# Shaping a minibinder against glutathione-specific gamma-glutamylcyclotransferase

Target, from Alphaproteobacteria: MKNPFFFGYGSLVNKSTHLYENAHTARISGWRRTWRHTPHHPVSLLTATPCAASEIDGLIAEVPNANWQALDERESGYDRHVATTVAHPLSHTPEIAIYAVPLQVPFQSPHAPRILLSYLDVVVQGFLLEYGEEGVARFFATTDGWDTPILNDRATPQYPRARILSPDQTALVDDFIARLAMKPQ

Starting binder, 71 residues: MESLSTEELKEEFREVIEAVQQLNQDPDADREEIEELEEYALDLFKEIRKKSDDEDEVNELQSILLLFFMH

Folding the sequences together gives this model.
């Protein structure tokens, strides 16, 4: 019996952040990436929501030991959804799931929520390495919630899996962020 | 870890989290060792959740774990 897979759409695209096996670039239809806030923490989470007209790039990887319970516990802030519309290069059709923040969670935050730049750096680096600069452009174009302020925490990263980017990679991130400031809110 | 008080578990959890953060910034660190510590932090959190009656405290610690495992 072959292991099931799960679909990652943010920092999981960056293979340097994890040891999940048998990872492949993939694309899911019917979903859109978005920043969402939680009532318990001022950091915005990157997540996905059903959106029939949209598709997003990502990465599939094997569920370790086919153990969904262990993965669900690790991803306890997310719900697991069956993913049936995933384009991937495997020669077989495994069971695939996608994790997303619960769609019905009421959100009121006493904190000013923020996107961590240290996290965004890692996400953009991952998309650059797996999909090239055009893939980075697609990441930004297929992600909603950029009206949330970005906290520049590069000097003291709050994201635990933060990576050191090259100067060229850092400049790329900054360039795309600057393009966001030019767009109508 | 059953014999540890809630306060001892919380102290250990925060120490493990700090160690993971330092190792992730070290280019020579062994990723397998980092993931073992991350799993240990998850185990500590599970024990704290069982013992603690302070919901705000549990939610704060869970929020730290969510940062590790963002998708």
């Amino acid at each position: 019996m072959k292991n099931p897979f799960f679909f990652g759409y943010g920092s999981l695209v960056n293979k340097s952040t994890h040891l999940y096996e048998n990872a492949h670039t993939a694309r899911i239809s019917g979903w859109r990436r978005t920043w969402r806030h939680t009532p318990h923490h001022p950091v915005s989470l990157l997540t996905a929501t059903p959106c029939a007209a949209s598709e997003i790039d990502g990465l599939i990887a094997e569920v370790p030991n086919a153990n969904w319970q262990a993965l669900d516990e690790r991803e306890s802030g997310y719900d697991r959804h069956v993913a049936t519309t995933v384009a991937h290069p495997l020669s077989h059709t495994p069971e695939i799931a996608i994790y997303a923040v619960p769609l019905q969670v009421p959100f009121q935050s006493p904190h000013a929520p923020r996107i961590l730049l240290s996290y965004l750096d890692v996400v953009v680096q991952g998309f650059l390495l797996e999909y090239g600069e055009e893939g980075v452009a697609r990441f930004f174009a297929t992600t909603d919630g950029w009206d949330t302020p970005i906290l520049n925490d590069r000097a003291t990263p709050q994201y635990p899996r933060a990576r050191i980017l090259s100067p060229d990679q850092t400049a790329l991130v900054d360039d795309f962020i600057a393009r966001l400031a030019m767009k109508p809110q | 870890m059953e014999s540890l008080s809630t306060e001892e578990l919380k102290e250990e959890f925060r120490e493990v989290i700090e160690a993971v953060q330092q190792l992730n910034q070290d280019p020579d660190a062994d990723r397998e060792e980092i993931e073992e510590l991350e799993e240990y932090a998850l185990d500590l959190f599970k024990e704290i959740r069982k013992k603690s009656d302070d919901e705000d405290e549990v939610n704060e610690l869970q929020s730290i774990l969510l940062l590790f495992f963002m998708h």

The site centres on a pocket lined by the target's Tyr9 to Leu12 segment, Glu75, Tyr78 and Tyr119. Around it lie the target's His40 loop, a helix bearing Glu73 and Arg74, and a loop containing Pro160 and Arg161. The binder's third helix leads its short tail into the pocket, while its first two helices meet the rim.

All structures and binding outcomes here are computed predictions, untested by experiment.

## The third helix and the pocket

Round 1 tries Asn59Arg in the third helix and is predicted to leave binding about the same. Asparagine already rests against the target's His40. Arginine adds a hydrogen bond to it, apparently of little value, and is not kept.

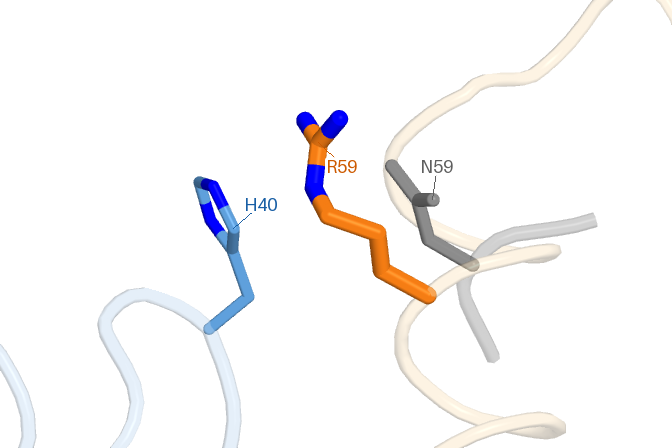
Asn59Arg beside target His40, with the old side chain in gray, the new one in orange and target residues in blue. Each close-up shows one of several predicted models, with close polar atoms joined by dashes; the discussion ignores those that don't recur across predictions.

Round 2 makes Glu38Asp+His71Arg, in the second helix and tail, and the result is expected to be a comparable binder. Aspartate keeps the salt bridge to target Arg161 and adds one to Arg74. Arginine pairs with target Glu75 but gives up histidine's packing against Phe6, Tyr9, Tyr78 and Tyr99. Gains and losses may cancel, and neither mutation is retained.

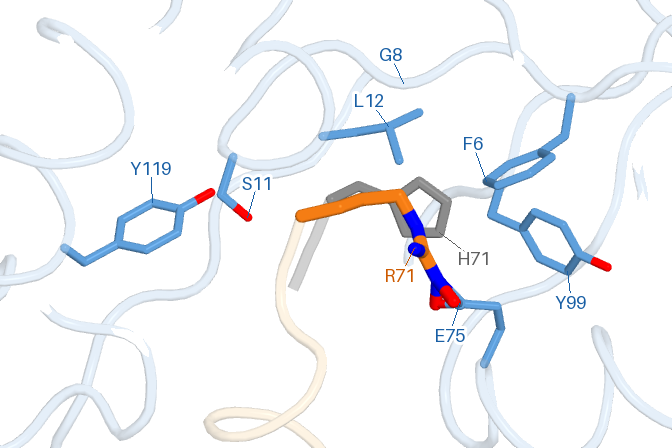
His71Arg among target residues including Ser11, Leu12, Glu75 and Tyr119.

Round 3, Phe69Trp at the end of the third helix, brings no clear change in predicted binding. Either ring lies against target Arg74, and the larger one finds no new partner. Phenylalanine stays.

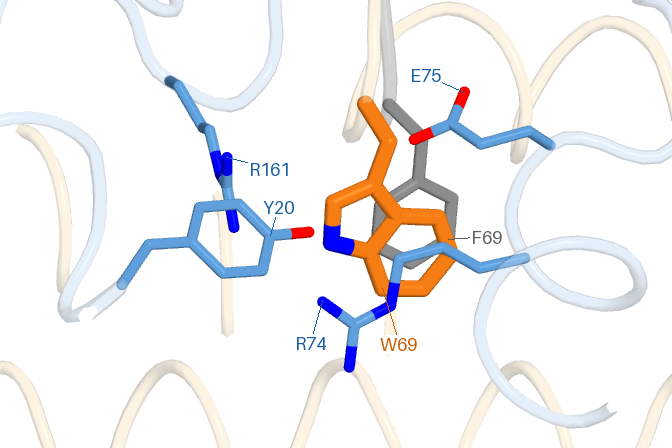
Phe69Trp with target Tyr20, Arg74, Glu75 and Arg161.

Round 4 places His71Pro at the tip of the tail and is predicted to boost binding. Histidine touches much of the pocket and hydrogen-bonds to target Glu75. Proline packs against target Tyr9 and Tyr78, keeps the backbone hydrogen bonds with Gly10 and Leu12, and adds one with Tyr9. A compact nonpolar residue may seat the chain's end better against this loop, with no polar side chain to bury. This becomes the best design so far.

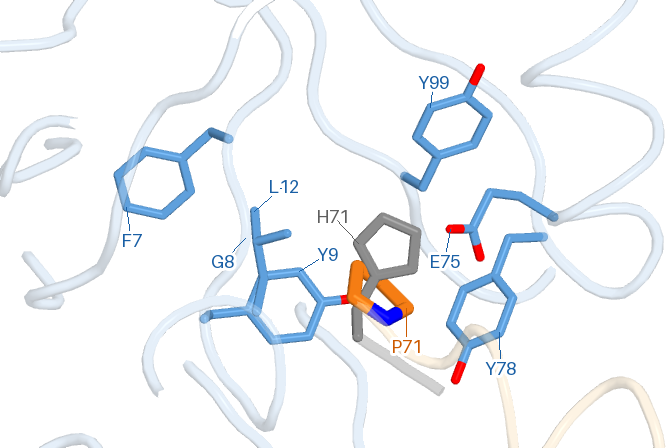
His71Pro among target residues including Tyr9, Leu12, Glu75 and Tyr78.

Round 5 tests Gln62Ala in the third helix, and predicted binding holds roughly level. Glutamine's hydrogen bond to target Ser76 disappears, and alanine makes no lasting contact. That bond seems dispensable, perhaps because water can replace it. The mutation is set aside.

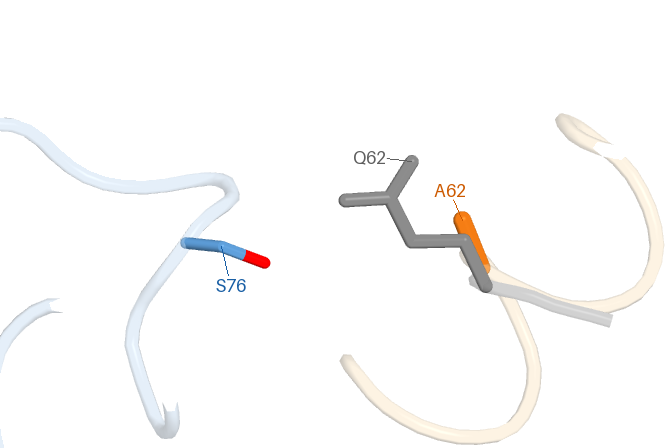
Gln62Ala beside target Ser76.

Round 6 introduces Met70Ala in the tail, and the design is expected to be a stronger binder. Methionine touches target Leu45, Tyr78 and Tyr119 and bonds to Ser11 through its backbone, whereas alanine keeps only the Tyr119 contact. Nearby, however, binder Leu66 gains a backbone hydrogen bond to target Tyr78, and binder Gln62 meets target Gly77. Removing bulk plausibly lets the helix settle. Alanine is carried forward.

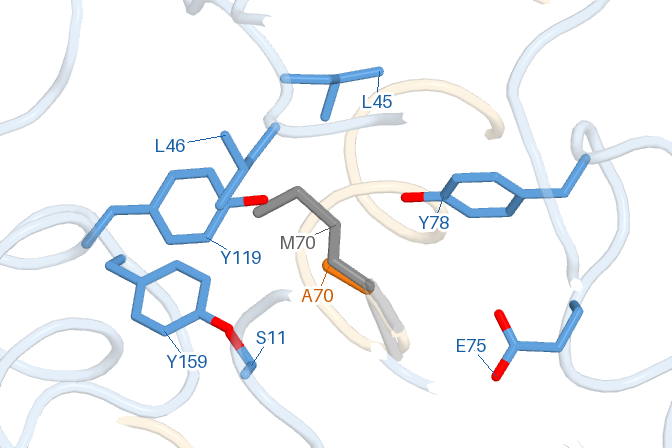
Met70Ala among target residues including Ser11, Leu45, Tyr78 and Tyr119.

In round 7, the third-helix pair Ser63Phe+Leu66Met is predicted to boost binding. Serine touches only target His41, while phenylalanine also reaches Val43 and Leu45, nonpolar partners suited to its ring. Methionine repeats leucine's contacts with target Leu45, Gly77 and Tyr78, and binder Ala70 loses touch with target Tyr119. Wider hydrophobic coverage is a reasonable explanation, but neither mutation is tested alone. Both enter the best design so far.

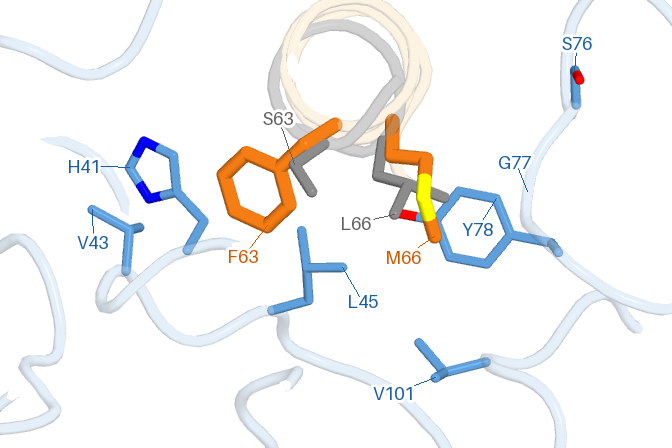
Ser63Phe+Leu66Met with target residues including His41, Val43, Leu45 and Tyr78.

## The second helix and the rim

Round 8 makes Arg31Met, giving what is expected to be a similar binder. Arginine hydrogen-bonds to the backbone of target Ser16 and Thr17 but sits near the positive charges of Arg161 and Arg163. Methionine sheds both the bonds and the likely repulsion, and lies against target Thr17, His18 and Leu19. The trade appears even, so arginine remains.

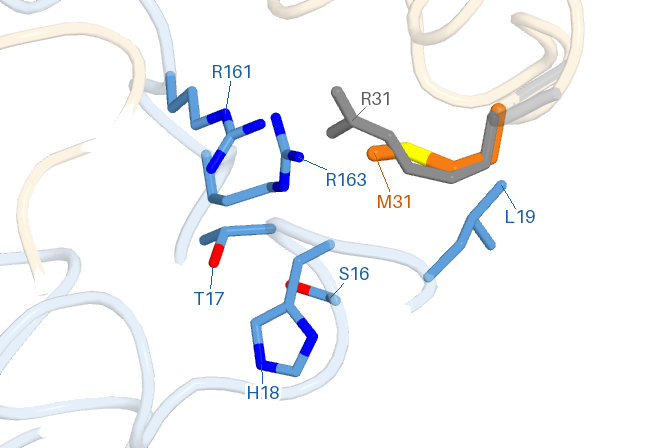
Arg31Met with target Ser16 to Leu19, Arg161 and Arg163.

Round 9, Glu32Met, is predicted to have little effect on binding. Both side chains touch target Leu19. Methionine looks the more natural partner for leucine, yet it adds no contact and is dropped.

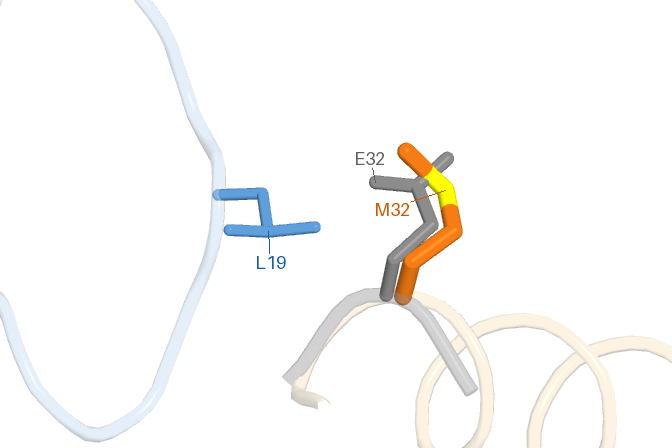
Glu32Met beside target Leu19.

With Lys46Arg in round 10, predicted binding is essentially unchanged. Arginine preserves lysine's salt bridge to target Glu73, though some packing against that residue is lost. Either positive side chain seems adequate, and lysine stays.

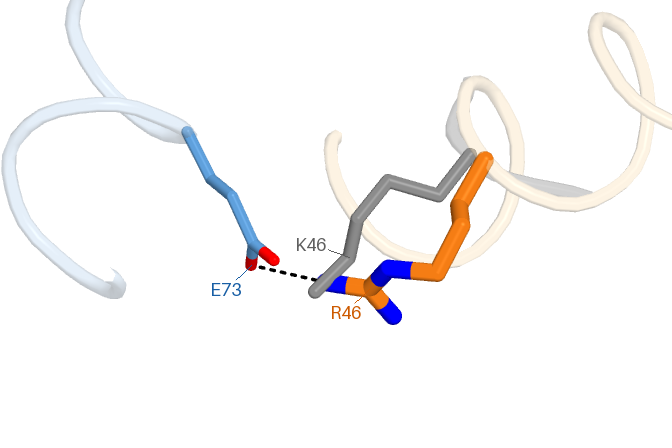
Lys46Arg beside target Glu73.

## The pocket and its flanking loops

Round 11 combines Asn59Gln+Pro71Val and is expected to bind about as well as the best design so far. Glutamine adds a hydrogen bond to target His40. Valine packs against target Phe6, Gly8 and Tyr9, losing proline's contacts with Tyr78 and Tyr99 but keeping its backbone bonds and adding one with Ser11. This suggests that compactness matters more than proline's ring, although the paired mutation leaves room for doubt. Neither is adopted.

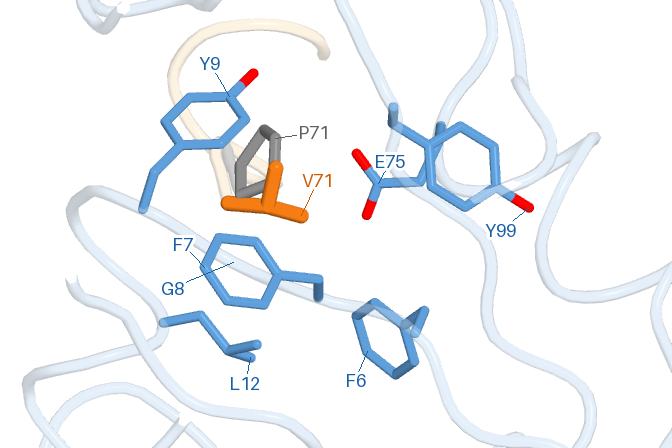
Pro71Val among target residues including Phe6, Gly8, Tyr9 and Leu12.

Round 12 tries Gln62Thr, with little change in predicted binding. Glutamine bonds to target Ser76 and rests against it and Gly77, while the shorter threonine only grazes them. As with alanine, losing these contacts seems to cost little. Glutamine remains.

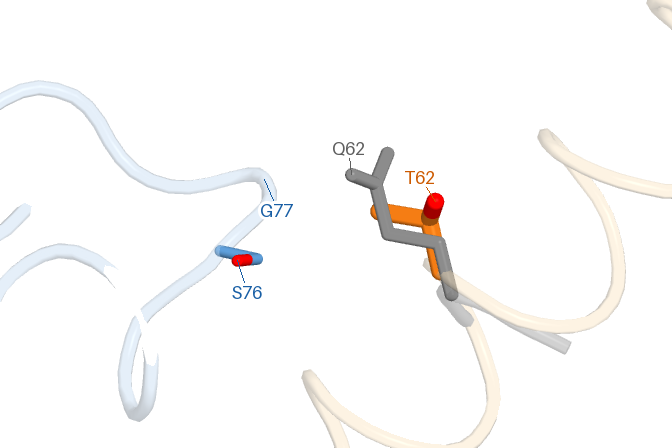
Gln62Thr beside target Ser76 and Gly77.

Round 13, Asn59His, is expected to give a roughly equivalent binder. Histidine leans on target His40 as asparagine does, offering nothing new, and is not carried forward.

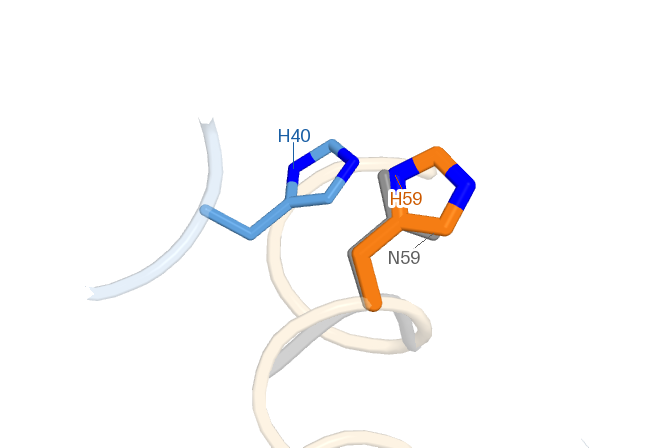
Asn59His beside target His40.

## The target's Pro160 loop and the binder's tail

Round 14 makes Gln21Gly+Asn59Leu and is predicted to leave binding much as it is. In the first helix, glycine all but loses glutamine's contact with target Pro160. Leucine maintains the contact with target His40. Neither original side chain appears essential, though opposing effects could be hidden. The pair is set aside.

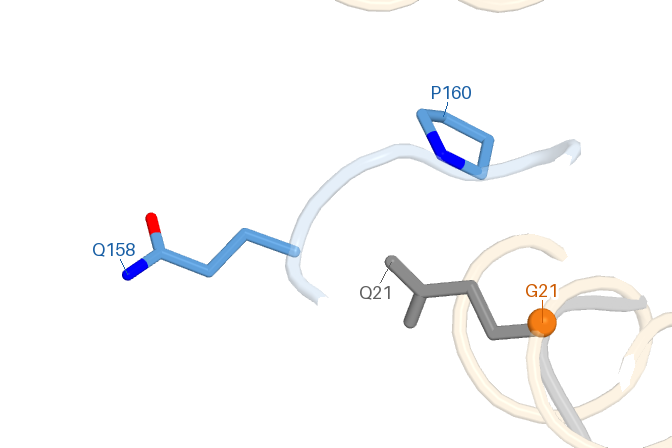
Gln21Gly near target Gln158 and Pro160.

Round 15 puts Phe68Leu in the third helix and is predicted to boost binding. Like phenylalanine, leucine lies against target Pro160 and bonds through its backbone to Arg161, but it also packs against that arginine. Binder Ala70 regains its contacts with target Ser11 and Tyr119, and binder Gln21 bonds to the backbone of target Pro157. The smaller hydrophobic side chain may let helix and tail fit more closely. Leucine is kept.

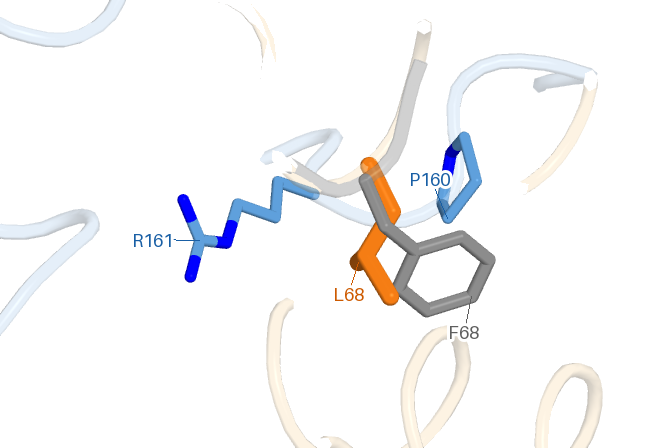
Phe68Leu beside target Pro160 and Arg161.

Round 16 tests Leu68Arg+Ala70Glu, and the design is expected to be a far weaker binder. Arginine still touches target Pro160 and Arg161, but now places like charges together. Glutamate gains hydrogen bonds with target Ser11 and Tyr119, yet brings bulk and charge into the pocket. Binder Arg31 also loses its bond to target Thr17. Repulsion, crowding or the cost of stripping water from a charge could each contribute, and the two mutations cannot be judged separately. Both are discarded.

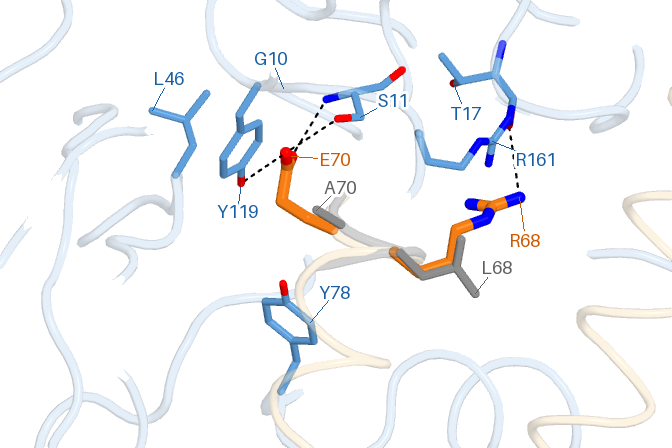
Leu68Arg+Ala70Glu with target residues including Ser11, Leu46, Tyr119 and Arg161.

## The whole interface

The best design overall comes from round 15 and carries Ser63Phe+Leu66Met+Phe68Leu+Met70Ala+His71Pro. It is expected to be a far stronger binder than the starting design, and its interface is modelled with confidence.

Final binder: MESLSTEELKEEFREVIEAVQQLNQDPDADREEIEELEEYALDLFKEIRKKSDDEDEVNELQFILMLLFAP

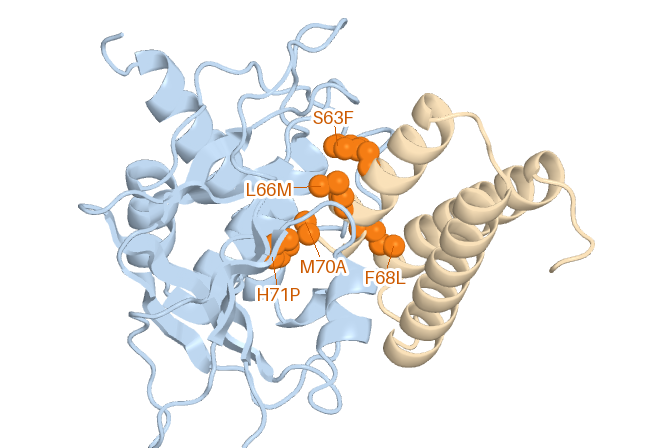
The final complex, with the target in pale blue, the binder in pale orange and the side chains changed from the start as orange spheres.

The predictions favor a binder anchored by its third helix and tail. Binder position 71 suits a compact nonpolar residue, proline or possibly valine, whose backbone bonds to the target's Tyr9 to Leu12 segment, and position 70 suits a small one such as alanine. Phenylalanine at 63 with methionine at 66 covers the target's Val43, Leu45 and Tyr78, while leucine at 68 fits against its Pro160 and Arg161.

Binder positions 21, 31, 32, 38, 46, 59, 62 and 69 tolerate the substitutions tried without predicted gain, even where new hydrogen bonds form. The predictions favor avoiding bulk in the tail and, above all, the charged combination of arginine at 68 and glutamate at 70.